The sulfur carrier subunit of molybdopterin synthase from Candidatus Aeolococcus gillhamiae poses a mixed chemical problem. The site in question has hydrophobic side chains spread over strands and loops, with charged residues among them, so a binder has to cover greasy surface without stranding charges away from water.

Target sequence: MTGSAPPLEIRVLLFGMLRERLHAARLCIHEPVATVSELWDVVTTGRPDVATTRGSVRCACNLEYCQWDAPLTNGDEVAFMPPVCGG

The starting design was a 78-residue minibinder: MALSKEEILKEIEEIRNRHRSDDEELEFLFRRLRKIVENPTEKSAEQLREVIHEMGKLSEEGAAELEELEDEIEEYLQ

Co-folded model of the target and the binder:
Amino acid sequence: MTGSAPPLEIRVLLFGMLRERLHAARLCIHEPVATVSELWDVVTTGRPDVATTRGSVRCACNLEYCQWDAPLTNGDEVAFMPPVCGG
Amino acid sequence: MALSKEEILKEIEEIRNRHRSDDEELEFLFRRLRKIVENPTEKSAEQLREVIHEMGKLSEEGAAELEELEDEIEEYLQ
């Protein structure tokens, strides 16, 4: 399977209800993920109640908003940001 | 005549200090703002407007101060 991606080291930042429900503000992921979407699947493994909120969540890679299909590079920082109350 | 990168970053830091909080989302927005000024791209003006908009949801006062600086930042980004 020549399409298998090597494991990447990705720092994940979680905000709002993601932080609360996943009981973590930060995670360090060492997994063979290629895109932000694949990273989300890893982060929400075992929590379908959180995984289904993806449609309302924004993502940023290295401090820039990005698409869910954005490619990852080793050492990237990815933030998952649910809707903000207020304002 | 326009503000330099260093002057803009100093103004941003002063605004951050006046509105400092333990809110990690607000701190993340200030981190984004500093990156926009440090490493301008073709998308920087759009990203600046997005940051100010999002900041208004967390700190109306902080966003208002950034709006007063916005024209100078946009001129620097040109």

Every structure and binding outcome described here was computed, not measured. Each variant was built on, and compared with, the best design so far, which I call the reference.

The first variant was M1→S + D23→G, both in binder loops. The starting design could not be placed reliably on the target, so there were no old contacts to read. With this pair, the binder ended up with better predicted binding and became the reference. Neither new residue touched the target consistently, so the contacts don't explain the gain.

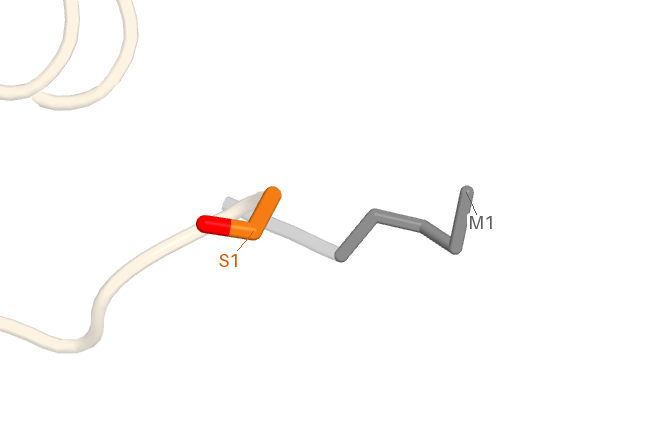
M1→S, with the old binder laid onto the new pose and no target residue near enough to draw; close-ups show old side chains in gray, new ones in orange and target residues in blue. Only one of the repeated predictions is pictured each time, with dashes for its possible hydrogen bonds; the text counts only contacts that most of the models share.

R31→Q changed a helix 2 arginine that lay against target L63 and formed a salt bridge with target E77. This form was predicted to grip the target less tightly. It had no dependable pose, which suggests that the charge pair helped locate the helix.

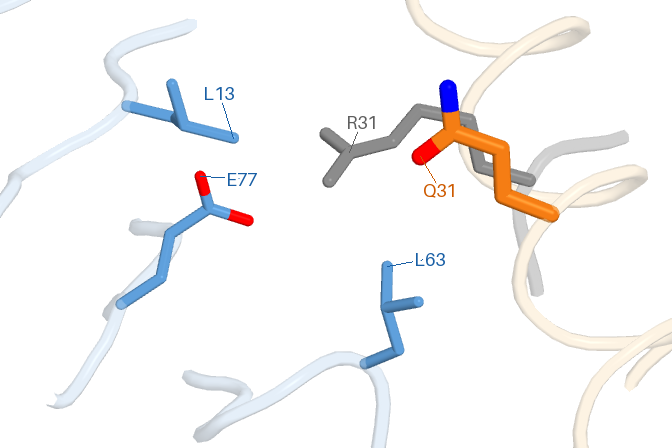
R31→Q, with target L13, L63 and E77.

E24→Q + R31→Q combined that mutation with another in helix 2, where E24 had touched target F15 and paired with target R19. The modelled interaction lost strength against the reference, and the placement was again uncertain. Since R31→Q had done that alone, this said little about position 24.

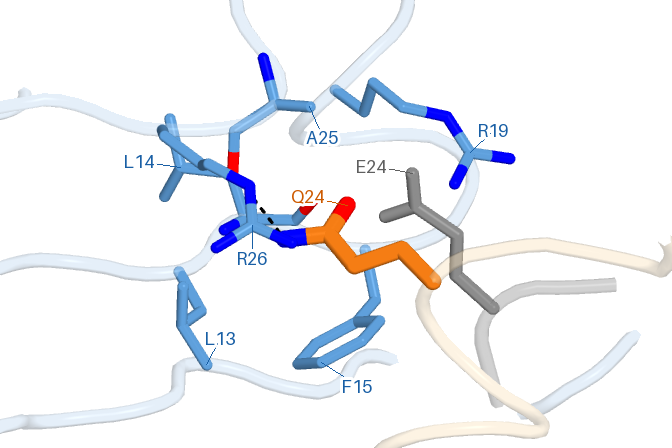
E24→Q, with target residues including F15 and R19.

E24→A + F28→Y shortened the same glutamate and added a hydroxyl to a helix 2 ring that sat on target L13, F15, L63, A79 and M81. Under these mutations the predicted interface became stronger, and both were kept. A24 still touched F15, and Y28 covered the same patch as the phenylalanine. The R19 salt bridge was apparently dispensable here, but no new contact accounted for the gain, and neither mutation can take sole credit.

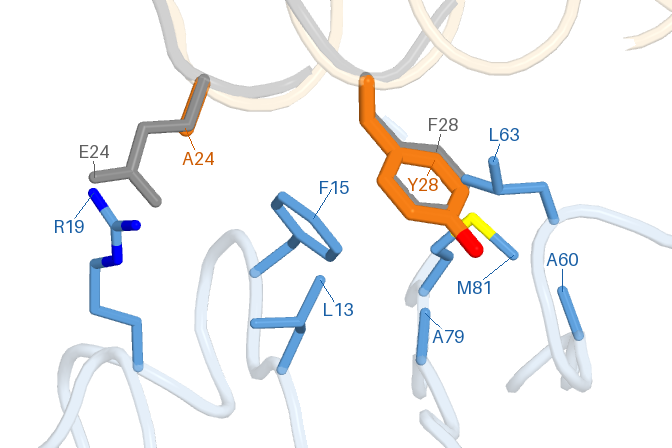
E24→A + F28→Y, with target L13, F15, R19, A60, L63, A79 and M81.

Y28→I put a branched aliphatic side chain in place of the ring on that hydrophobic patch. Predicted binding trailed the reference by a wide margin, and no clear pose emerged. Isoleucine probably lacked the reach and flat face needed to span those residues.

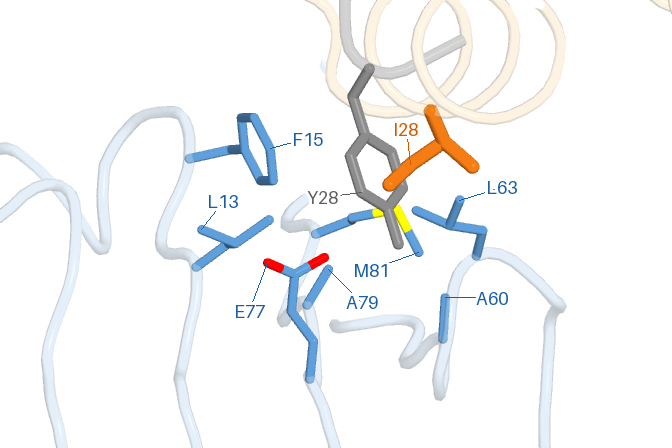
Y28→I, with target residues including L13, F15, L63 and M81.

R32→M replaced a helix 2 arginine that rested on target L63 and Y65, hydrogen bonding to the L63 backbone and to Y65. The change seemed to help predicted binding greatly and was carried forward. M32 lay across target L63, E64 and Y65. Elsewhere, binder E25 reached target M81, while binder Q47 gained contact with target E64 and a hydrogen bond to the Y65 backbone. A flexible, uncharged side chain may have let the helices settle better against this loop.

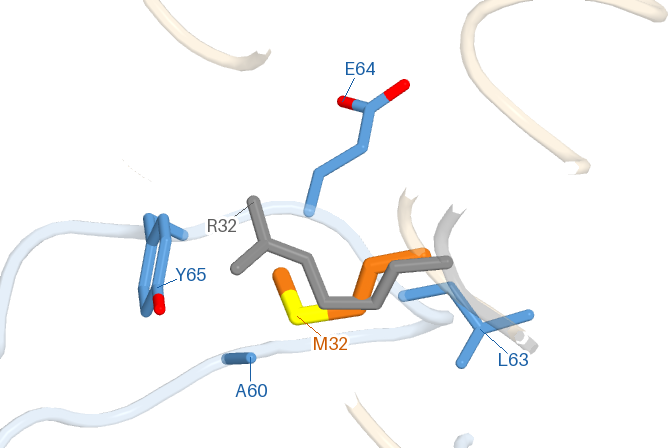
R32→M, with target A60, L63, E64 and Y65.

Y28→W + M32→L altered both the ring on the hydrophobic patch, which now included target A60, and the methionine on target L63, E64 and Y65. The binder ended up far worse in predicted binding, and its pose shifted. W28 hydrogen bonded to target E77 but left M81, and L32 traded target E64 for M81. New contacts formed elsewhere, but binder A24 lost target F15 and binder K35 lost its bond to the target N62 backbone. The larger ring, the branched leucine or both probably fitted the earlier arrangement poorly.

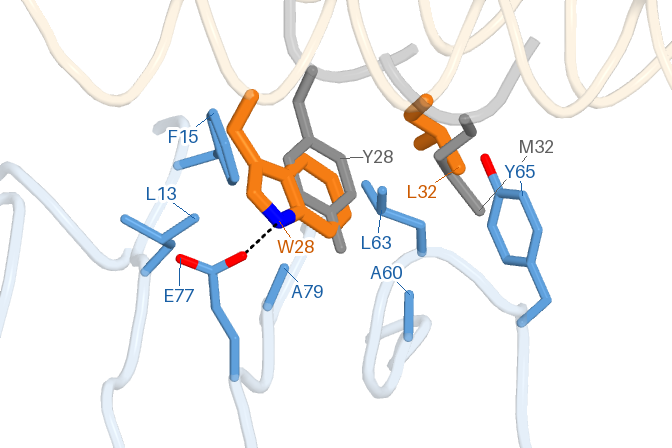
Y28→W + M32→L, with target residues including F15, L63, Y65 and E77.

L29→R changed a helix 2 leucine that only grazed target Y65. This form was predicted to grip about as tightly, so the reference stayed. R29 hydrogen bonded to Y65 and binder K35 leaned onto target E64, but binder E25 lost target M81 and binder E54 lost its salt bridge to target R58. Gains and losses may have cancelled.

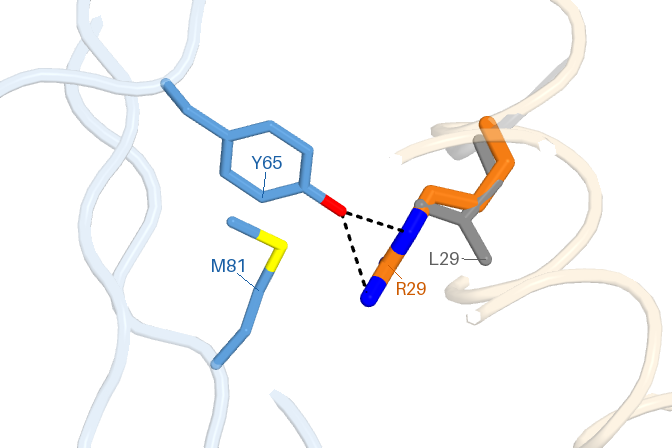
L29→R, with target Y65 and M81.

Y28→I + E54→W removed the ring from the hydrophobic patch along with the helix 3 glutamate paired with target R58. The computed interaction lost a great deal of strength against the reference. I28 reached only target F15 and L63, while W54 lay on target R58, P82, P83 and V84. Given its earlier result alone, the isoleucine was the likely cause.

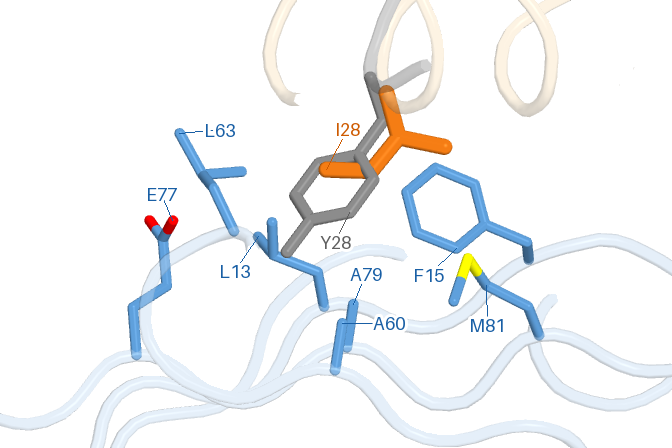
Y28→I, with target residues including F15, A60, L63 and A79.

M32→P + E50→A replaced the methionine on target L63, E64 and Y65, and a helix 3 glutamate that paired with target R58 and touched Y65. The predicted interface became much weaker, with no trustworthy pose. Proline tends to disrupt helices and alanine cannot form a salt bridge, so either could have been responsible.

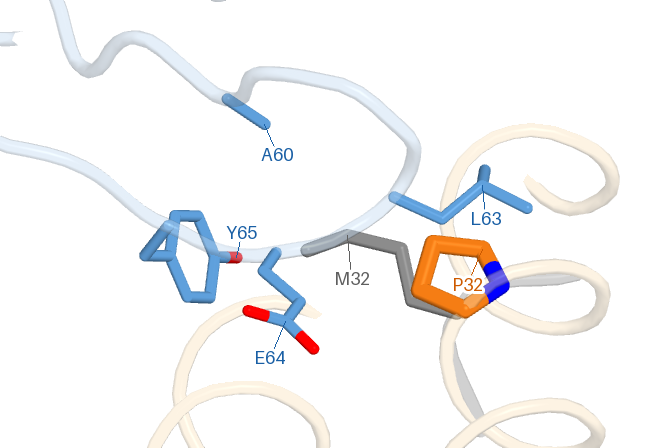
M32→P, with the variant laid onto the earlier design's pose beside target A60, L63, E64 and Y65.

A24→K + Y28→R put positive charges where alanine had touched target F15 and tyrosine had covered the hydrophobic patch. Modelled binding fell far behind the reference, and the binder could not be docked with confidence. Losing the ring and bringing charge to nonpolar surface were both plausible causes.

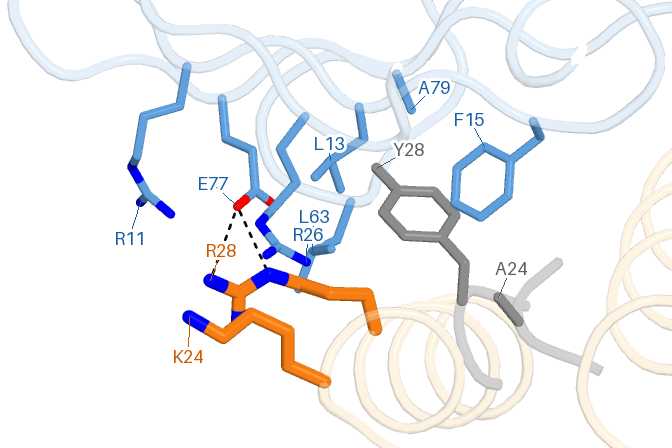
A24→K + Y28→R, with target residues including R11, L13, F15 and R26.

E25→K + R31→P changed two helix 2 residues, the glutamate on target F15 and M81 and the arginine on target L63 and E77. The pair seemed to hurt predicted binding badly. K25 touched M81 and hydrogen bonded to the target P82 backbone, while P31 kept only L63. The missing E77 salt bridge and a proline within the helix probably mattered, though the lysine may have contributed.

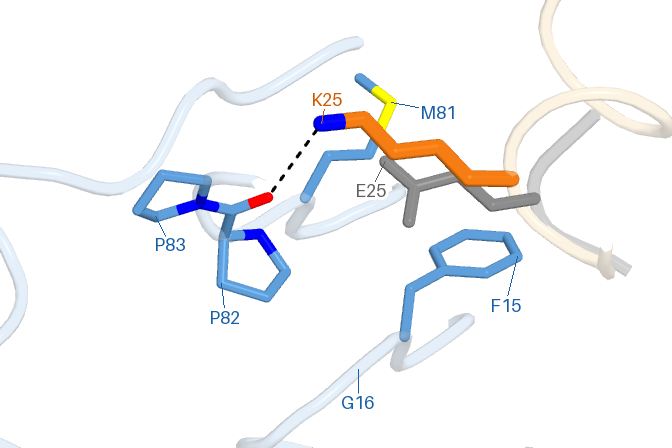
E25→K, with target F15, G16, M81, P82 and P83.

K35→I replaced a helix 2 lysine that hydrogen bonded to the target N62 backbone, touched L63 and paired with E64. The binder ended up with worse predicted binding. I35 retained only the L63 contact, suggesting that the lysine's charged tip was useful against this loop.

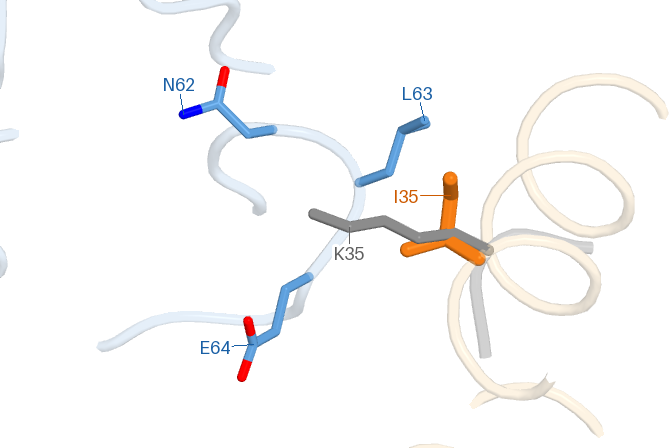
K35→I, with target N62, L63 and E64.

E54→R reversed the charge of a helix 3 residue paired with target R58. This form was predicted to grip more tightly and became the reference. R54 lay along target M81 and V84 and hydrogen bonded to the P82 backbone. Binder K35 also leaned onto target E64, while Y28 left target A60. Arginine's long stem and hydrogen-donating tip probably suited this stretch better than a second acid aimed at R58.

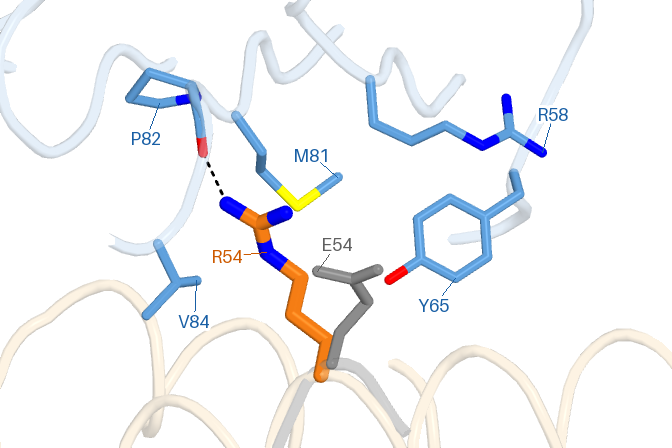
E54→R, with target R58, Y65, M81, P82 and V84.

H19→Y + Q47→D changed a helix 1 histidine with no lasting target contact and the helix 3 glutamine that touched target E64 and Y65 and bonded to the Y65 backbone. The modelled interaction lost strength against the reference. Y19 found no steady partner, and D47 merely touched Y65, although Y28 regained target A60. Aspartate is shorter, lacks the amide donor and may have been repelled by E64, but its effect was not isolated.

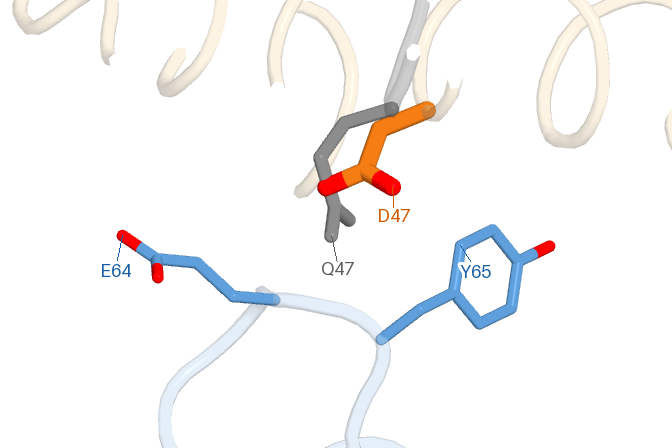
Q47→D, with target E64 and Y65.

E25→L + E50→Q neutralized two binder glutamates, the first on target F15 and the second paired with target R58 and touching Y65. Under these mutations the predicted interface became much weaker. L25 touched target F15 and M81, while Y28 lost M81. Q50 kept Y65 but made only a hydrogen bond to R58. The lost salt bridge, leucine competing with Y28, or both could explain the drop.

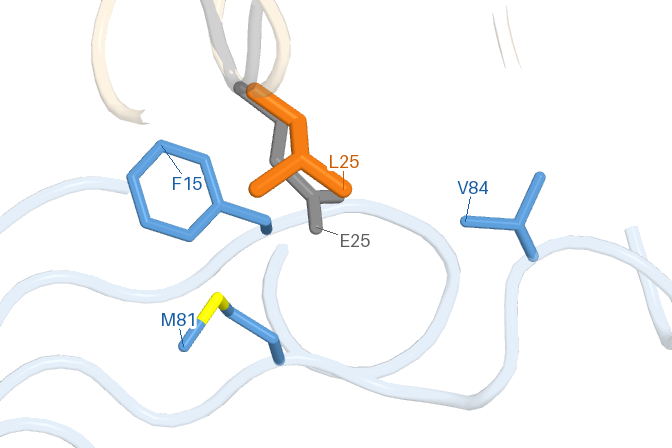
E25→L, with target F15, M81 and V84.

The best design overall was the one reached with E54→R, carrying M1→S + D23→G + E24→A + F28→Y + R32→M + E54→R. It had a confidently modelled interface and far better predicted binding than the start.

Final sequence: SALSKEEILKEIEEIRNRHRSDGAELEYLFRMLRKIVENPTEKSAEQLREVIHRMGKLSEEGAAELEELEDEIEEYLQ

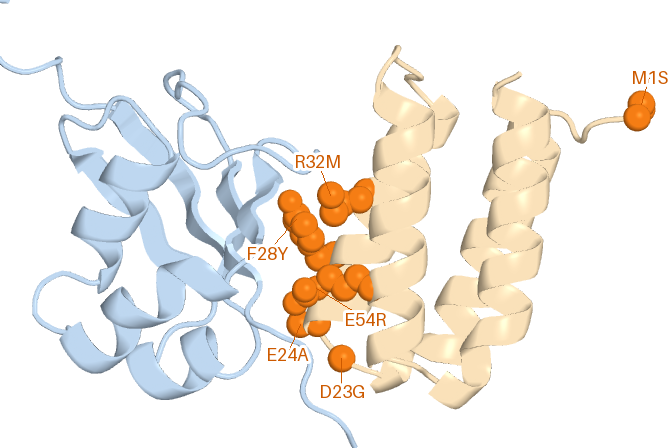
The final complex, with the target in pale blue, the binder in pale orange and side chains that differ from the start as orange spheres.

For this target, the predictions favored an interface carried by binder helices 2 and 3. At its center were tyrosine at 28, spanning target L13, F15, L63, A79 and M81, and methionine at 32, on the target loop from L63 to Y65. Around them, the favored side chains were long and polar: R31 for target E77, K35 for target N62 and E64, and R54 for target M81, P82 and V84. Binder V51 added contact with target Y65, and K57 and L58 with target V84. Support for a small residue at 24, glutamine at 47 and glutamates at 25 and 50 was less direct, coming only from paired mutations.

The predictions argued against isoleucine at 28 and against the uncharged replacements tried at 31 and 35. In combination with other mutations, they also disfavored tryptophan or arginine at 28 and proline in helix 2. Overall they favored well-fitting nonpolar contact in the middle, with each surrounding salt bridge judged individually.